Designing a minibinder for a HIT domain-containing protein

Our target was a HIT domain-containing protein from Microbacteriaceae, possibly a single domain of it, with this sequence: MWWSENEWAALTDPLTCGMCADAHLDENEHSTLVASTATTHVRIARNQAHRGYCIVILREHVTDVGELSPEQLSAFWADAQRAGRAIQAVFDPRKIDYLVMGHRMPHLHCHVFPQHSSDDPKRNVDISDRSDDHSPLALREDARTLRHSWDEQSSSAG

We started from a minibinder of 65 residues: MEDKFAGLSEENAIKYIKYALERRGLKFDEKKKDNIRAEKRDDFIILTYRTPEGQEIKQIIPKYY

Co-folded model of the target and the binder:
């Protein structure tokens, strides 16, 4: 059964949306900030069952990828791509999955989800697998390491 | 003893409510932080805050992104 009308309205309203309220914070209940651009906040998730898992969150409250201008779409995916390159450099996964969903949090975001040699490639991505949540202290260290890598991925045009 | 903020820290609950008030052009009164209520649901936490002026502010915090 889908969200109630009141629940869905609260999730899709920028005044009550949880991501509008917390995507910019240094730390929140879900993640720690790695980097921000004019377009997105990039965060490393507390859920590290897939080591390196990050979330790229659009700064503007937009709830459907189809509502982005071509310029916004390009900038959003450039940030997701840069996050993936940074993750690759630090964690060396076999593959990085990029997932845009929105049925739990309609505020536009991309899960940047590493797959490692220990993962089963025949199983769909499960973002609810919490078998390895990192402490806030461990996640701050991860975020620092990943931010360094992110900075190395910046374009020479600056 | 029941968790007043449904698993959120007091600091984070205040940050959420403060942001919600600021978006509406309202100020958070630090002396009224006990007006924050939290309800734990299966998939999210609902924060509510009643301003001294009687406005009710709601913020949804999903448990997963």
């Amino acid at each position: 059964m889908w969200w109630s009308e009141n629940e869905w309205a609260a999730l899709t309203d920028p005044l009550t949306c949880g991501m509008c309220a917390d995507a910019h914070l240094d730390e929140n209940e879900h993640s720690t900030l790695v980097a921000s651009t004019a377009t997105t906040h990039v965060r490393i998730a507390r859920n590290q069952a897939h080591r390196g898992y990050c979330i790229v969150i659009l700064r503007e409250h937009v709830t459907d990828v189809g509502e982005l201008s071509p310029e916004q779409l390009s900038a959003f995916w450039a940030d997701a791509q840069r996050a993936g390159r940074a993750i690759q450099a630090v964690f060396d996964p076999r593959k990085i999955d990029y997932l845009v969903m929105g049925h739990r949090m309609p505020h536009l975001h991309c899960h940047v989800f590493p797959q490692h040699s220990s993962d089963d490639p025949k199983r769909n991505v499960d973002i609810s697998d919490r078998s390895d949540d990192h402490s806030p202290l461990a996640l701050r260290e991860d975020a620092r390491t990943l931010r360094h890598s992110w900075d190395e991925q910046s374009s020479s045009a600056g | 003893m029941e968790d007043k903020f449904a698993g959120l820290s007091e600091e984070n609950a205040i940050k959420y409510i403060k942001y919600a008030l600021e978006r509406r052009g309202l100020k958070f009164d630090e002396k009224k932080k006990d007006n924050i209520r939290a309800e734990k649901r299966d998939d999210f936490i609902i924060l509510t805050y009643r301003t001294p002026e009687g406005q009710e502010i709601k913020q949804i915090i999903p448990k997963y992104y």

The site consisted mostly of target loops, including P14 to C17, E27 to H30, and R104 and M105. Helices contributed E7, A10, L11 and G18 to D22, and the site also took in the strand residues H109 and H111. Every structure and every shift in binding was computed, not measured. The starting design had no reliably modelled position on the target. Each variant was made from the best design so far, which I'll call the parent.

Following D43S, the binder was predicted to bind about as strongly as before. Serine removed a negative charge from a binder loop, but neither version could be placed with confidence, so there were no contacts to interpret.

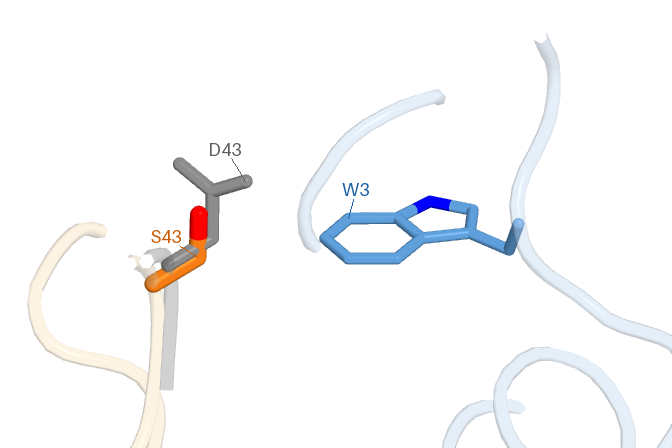
D43S near target W3, with the old side chain in gray, the new one in orange and the target in blue. Each close-up shows one of several predicted models, with close polar atoms joined by dashes; only those that persist from model to model count as bonds in the text.

The I60M variant was expected to bind much as the parent did. It did acquire a defined position, with the methionine, on the binder's third strand, lying against target E7 and A10 and making a backbone-to-backbone hydrogen bond with G18. Plausible contacts alone were no improvement, and I60 stayed.

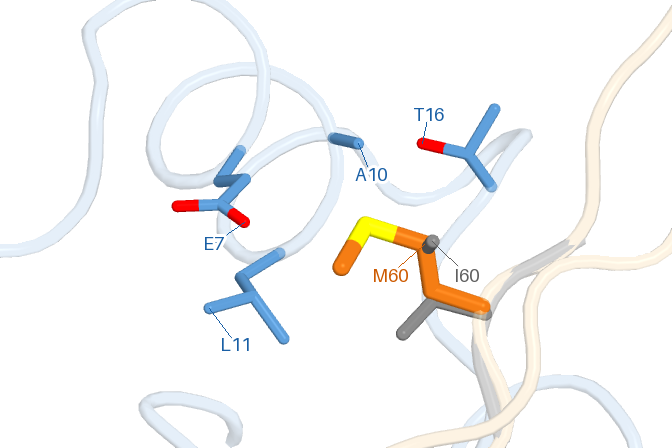
I60M with target E7, A10, L11 and T16.

For predicted binding, R41H was neutral. It replaced a long, positive side chain on the binder's first strand with a shorter, mostly uncharged ring. The placement remained uncertain, and the arginine stayed.

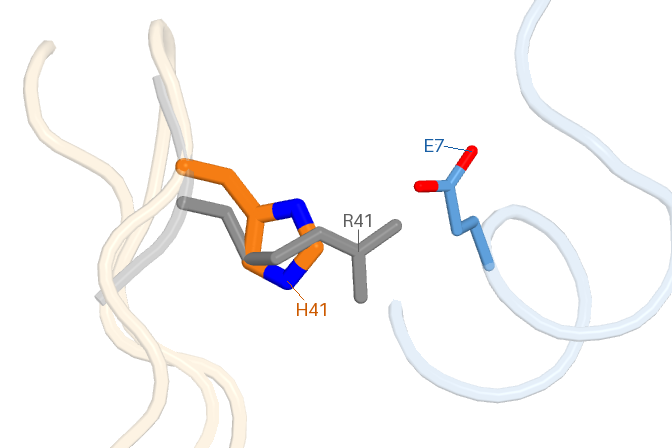
R41H beside target E7.

Set against the parent, Y65V came out about equivalent in the predictions. Valine, at the binder's C-terminal tip, touched target M19, H30 and I55 in a credible complex. That largely nonpolar patch could accommodate a small hydrophobic residue, but the change was not kept.

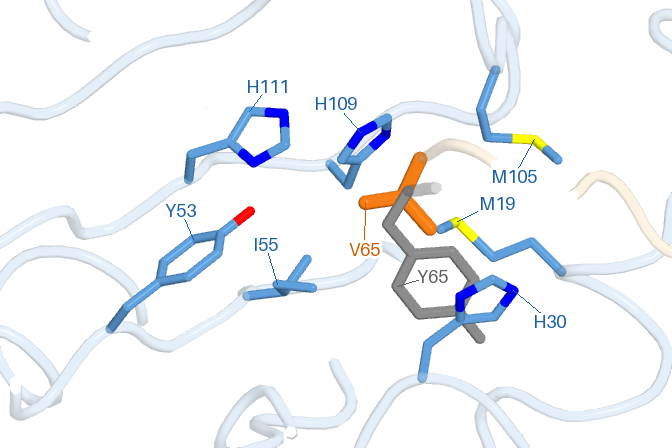
Y65V among target residues including M19, H30 and I55.

Following L8I, the binder was predicted to bind more strongly. Where the parent had no settled position, this variant rested its loop residue I8 against target E29. That contact hardly explains the gain, although branching closer to the backbone may have steadied the loop. This became the parent.

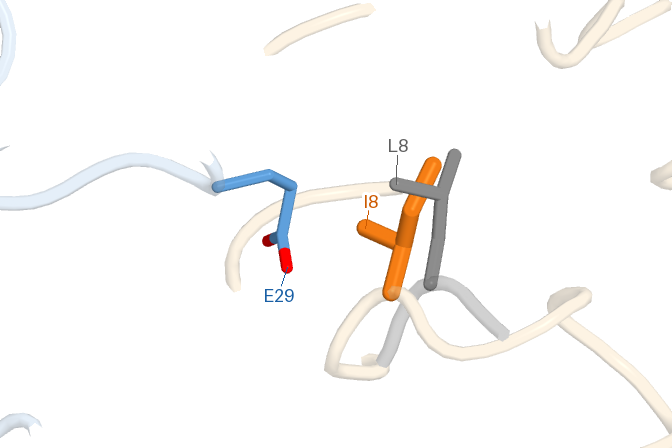
L8I beside target E29.

The Y65Q variant was expected to bind less avidly than its parent. The tyrosine had packed against target M19, H30 and I55 and hydrogen-bonded to D22 and N28. With glutamine, the placement became uncertain. Glutamine can make hydrogen bonds too, so the missing ingredient was probably packing surface.

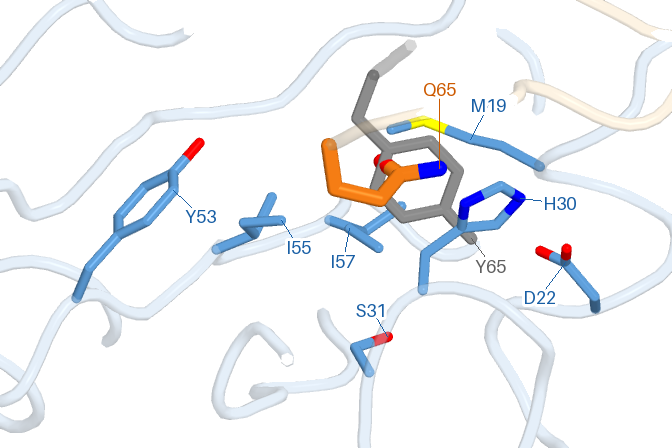
Y65Q among target residues including M19, D22, H30 and I55.

For modelled binding, Q59I was beneficial, and it was carried forward. On the third strand, glutamine had hydrogen-bonded to the backbone of target T16 and C17 and touched A21, whereas isoleucine simply leaned on T16. Elsewhere, binder I60 gained a backbone hydrogen bond with target G18, binder Y16 also met G18, and binder P62 reached target L11. Hydrogen bonds from binder R23 to target P14 and from binder Y65 to target N28 were lost. Isoleucine favors an extended backbone, so it may have helped the strand settle along the target.

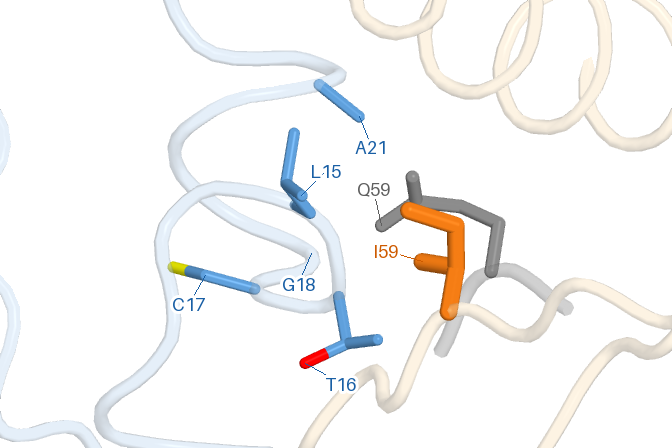
Q59I with target L15 to G18 and A21.

Compared with that parent, Y64W was computed to be about equivalent. In the binder's terminal loop, tyrosine had contacted target R104, I127 and S128. Tryptophan retained R104 and S128 but not I127, so the larger ring offered nothing evident and was not adopted.

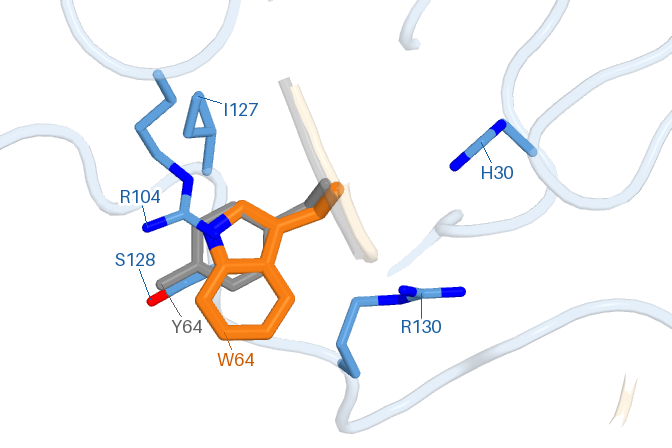
Y64W near target R104, I127 and S128.

Following Y19D, the binder was predicted to bind far more weakly. Y19, on the binder's first helix, had covered target C20, A21 and H24 and hydrogen-bonded to the C20 backbone. Aspartate left no dependable complex. A short, charged side chain was presumably a poor match for a surface that had sat under a ring.

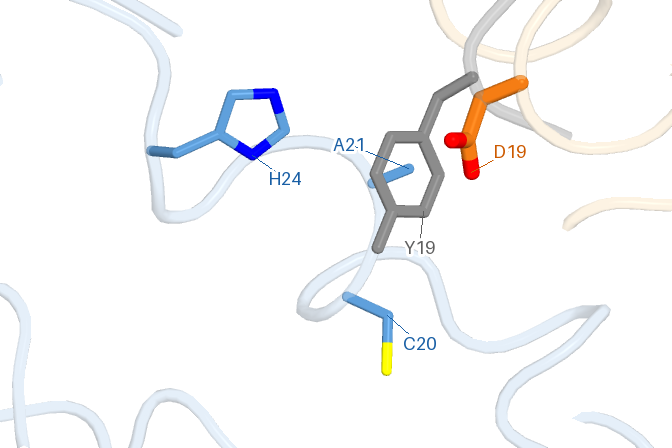
Y19D facing target C20, A21 and H24.

The R23I variant was expected to bind about as well as the parent. This arginine, also on the first helix, had only grazed target P14 and L15, while isoleucine made proper contact with L15. The hydrophobic pairing was chemically sensible but brought no net gain, so R23 remained.

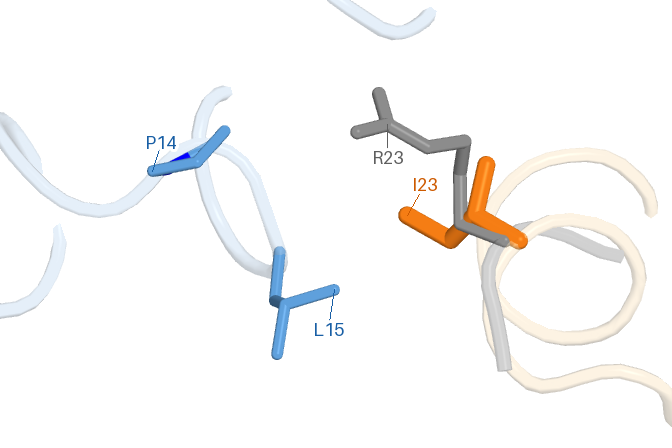
R23I beside target P14 and L15.

For predicted binding, F44L was beneficial, and this variant became the parent. On the binder's second strand, both phenylalanine and leucine sat against target W3 and E7, and elsewhere binder Y65 lost its hydrogen bond to target D22. The contacts do not explain the improvement; perhaps the smaller side chain fitted more comfortably.

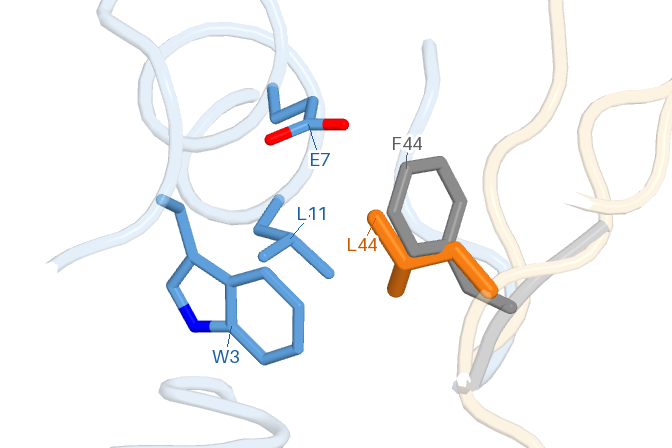
F44L with target W3, E7 and L11.

Against the new parent, I60R came out far worse in the predictions. Isoleucine had nestled against target E7, A10 and L11 while its backbone paired with T16 and G18. With arginine, the binder could no longer be placed reliably. You might have expected a salt bridge to E7, but putting a long, charged group into this snug spot probably disrupted both packing and backbone pairing.

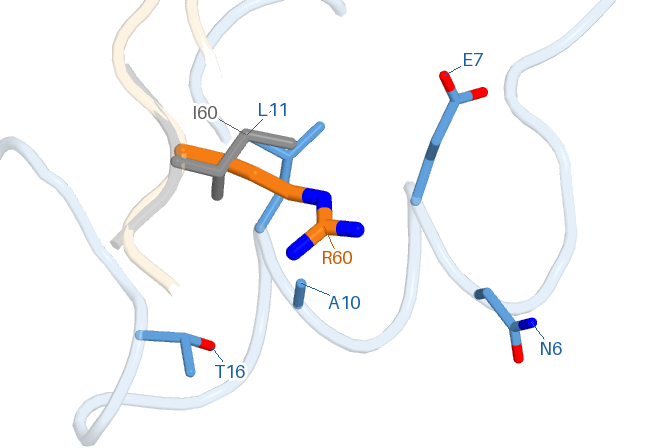
I60R among target N6, E7, A10, L11 and T16.

Following Y65R, the binder was predicted to bind about as strongly as before. Arginine kept the tyrosine's packing against target M19, H30 and M105 and its hydrogen bond to H30. It gave up packing against I55 and H109, but added a salt bridge with D22 and hydrogen bonds from its backbone to H109 and H111. Next door, binder Y64 lost its hydrogen bond to target R104 and its contact with I127. Gains and losses apparently cancelled, and the parent stood.

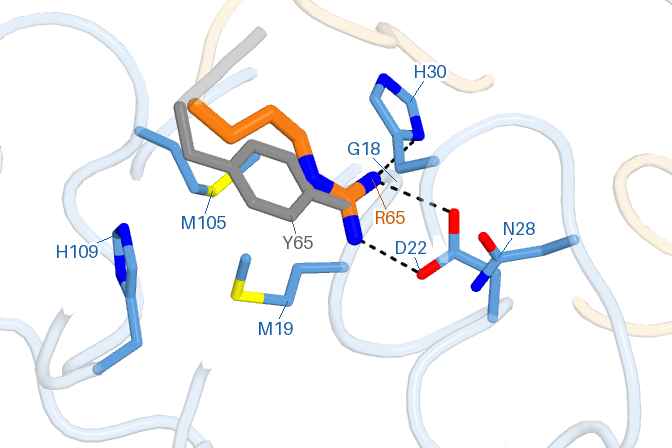
Y65R among target residues including M19, D22, H30 and M105.

The Y19F variant was expected to bind just about as the parent did. In this parent, tyrosine touched target C20 and A21 without a hydrogen bond, and phenylalanine touched both of those and H24. The hydroxyl therefore seemed dispensable, though tyrosine was retained.

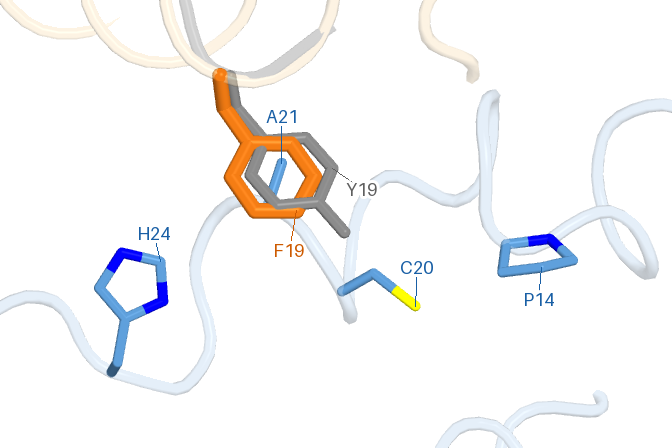
Y19F with target P14, C20, A21 and H24.

For modelled binding, L44W was severely detrimental. Tryptophan kept leucine's contacts with target W3 and E7 and reached L11 too, while the backbone of binder Y64 gained a hydrogen bond to target R104. However, binder I60 came away from target E7, and binder P62 from target L11. The bulky ring seems to have crowded the third strand out of its place.

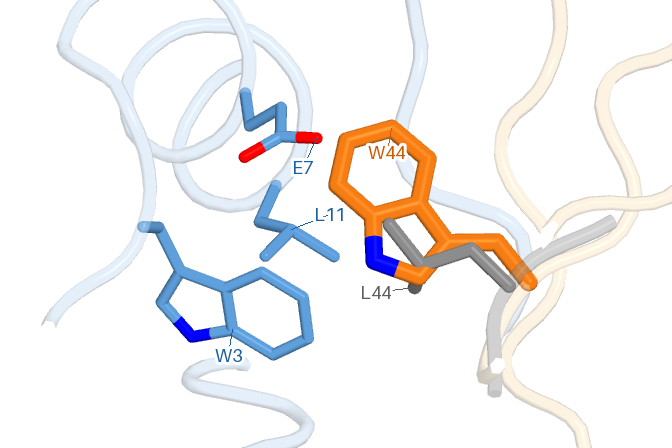
L44W with target W3, E7 and L11.

Relative to the parent, L44Q was computed to be worse. Where leucine had packed against target W3 and E7, glutamine only brushed W3 and L11. The same binder I60 and P62 contacts disappeared, along with the hydrogen bond from the backbone of binder K63 to target H30. Roughly the same size was apparently not enough without a nonpolar surface.

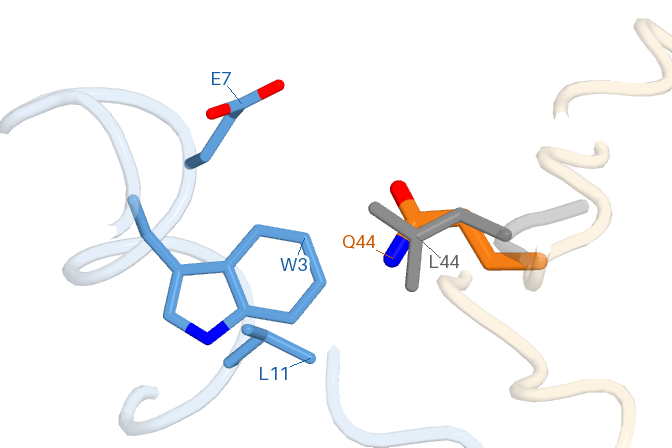
L44Q with target W3, E7 and L11.

Following Y19L, the binder was predicted to bind much more weakly. Leucine left target C20 and A21 and touched L25 instead. Binder N12 and R24 picked up contacts with target E29 and L15, respectively, and binder Y64 now bonded to target R104 through its backbone instead of its side chain. Together with the aspartate and phenylalanine results, this suggested that position 19 needed an aromatic ring's reach and flat face, beyond mere hydrophobicity.

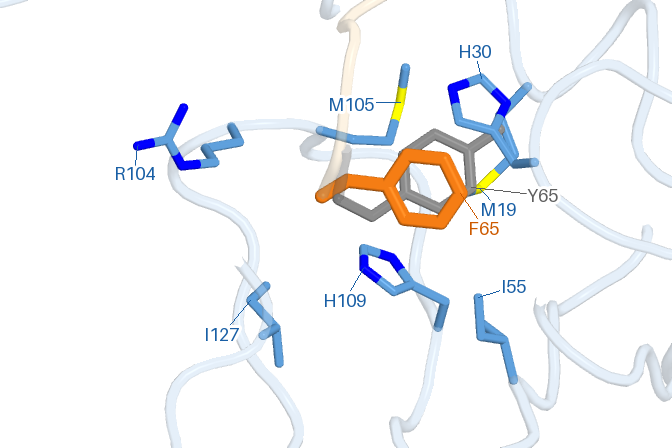
Y19L among target residues including C20, A21 and L25.

The Y65F variant was expected to bind much like the parent, and was not kept. The ring still lay against target M19, H30, I55, M105 and H109. The hydrogen bond to H30 went, while the residue's backbone bonded to H109 and H111. Preserved packing, perhaps helped by those bonds, appeared sufficient.

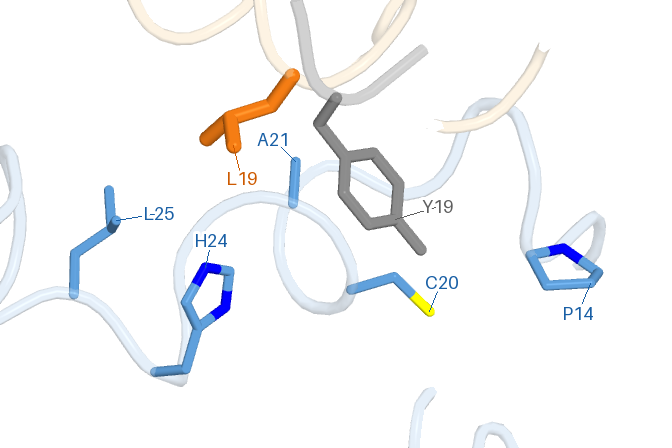
Y65F among target residues including M19, H30, M105 and H109.

For predicted binding, Y64I was beneficial, and it was kept. Isoleucine maintained the contacts with target R104, I127 and S128, despite losing the hydrogen bond to R104. Its neighbor, binder Y65, gained hydrogen bonds to target D22 and the backbone of G18 and M19, while giving up its bond to H30 and its packing against I55 and H109. The benefit may have come from letting that terminal tyrosine reseat itself.

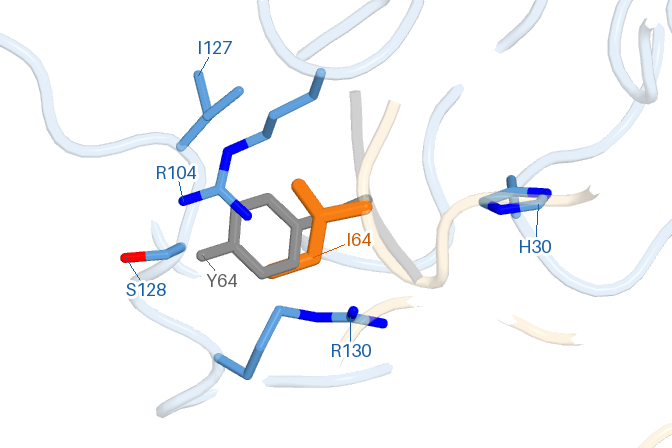
Y64I near target R104, I127 and S128.

That variant was the best overall. It carried L8I, Q59I, F44L and Y64I, had a confidently modelled interface, and was predicted to bind far better than the start. Here is its sequence: MEDKFAGISEENAIKYIKYALERRGLKFDEKKKDNIRAEKRDDLIILTYRTPEGQEIKIIIPKIY

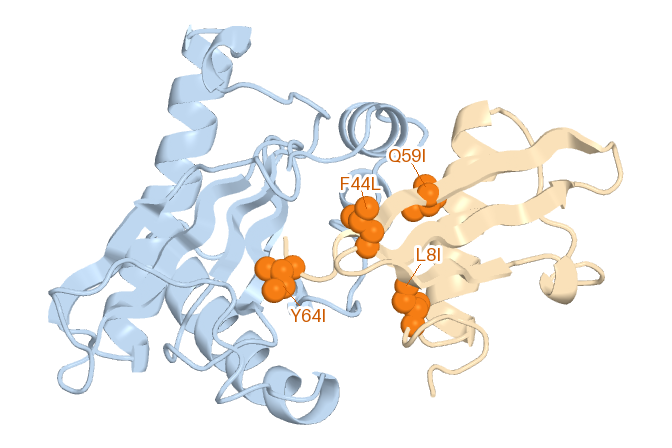
The final complex, with the target in pale blue, the binder in pale orange and the side chains that differ from the start as orange spheres.

So what did this target want? The predictions favored a third strand lying closely along it, with binder I60 pairing its backbone with target T16 and G18 and packing against E7, A10 and L11. They favored isoleucine at binder position 59, and a medium-sized hydrophobic residue, leucine, at 44 against target W3 and E7. On the first helix, they favored an aromatic ring at 19 over target C20 and A21, and in the preceding loop, isoleucine at 8 beside target E29. The final model also had binder Y16 hydrogen-bonded to target D22 and binder R41 salt-bridged to target E7, though neither contact was tested in that setting.

At the binder's tail, the predictions preferred isoleucine to a large ring at 64, and a large side chain at 65 that could pack against target M19, H30 and M105, with tyrosine, phenylalanine and arginine about equal. What they argued against was aspartate or leucine at 19, tryptophan's bulk or glutamine's polarity at 44, arginine at 60, and glutamine at 65.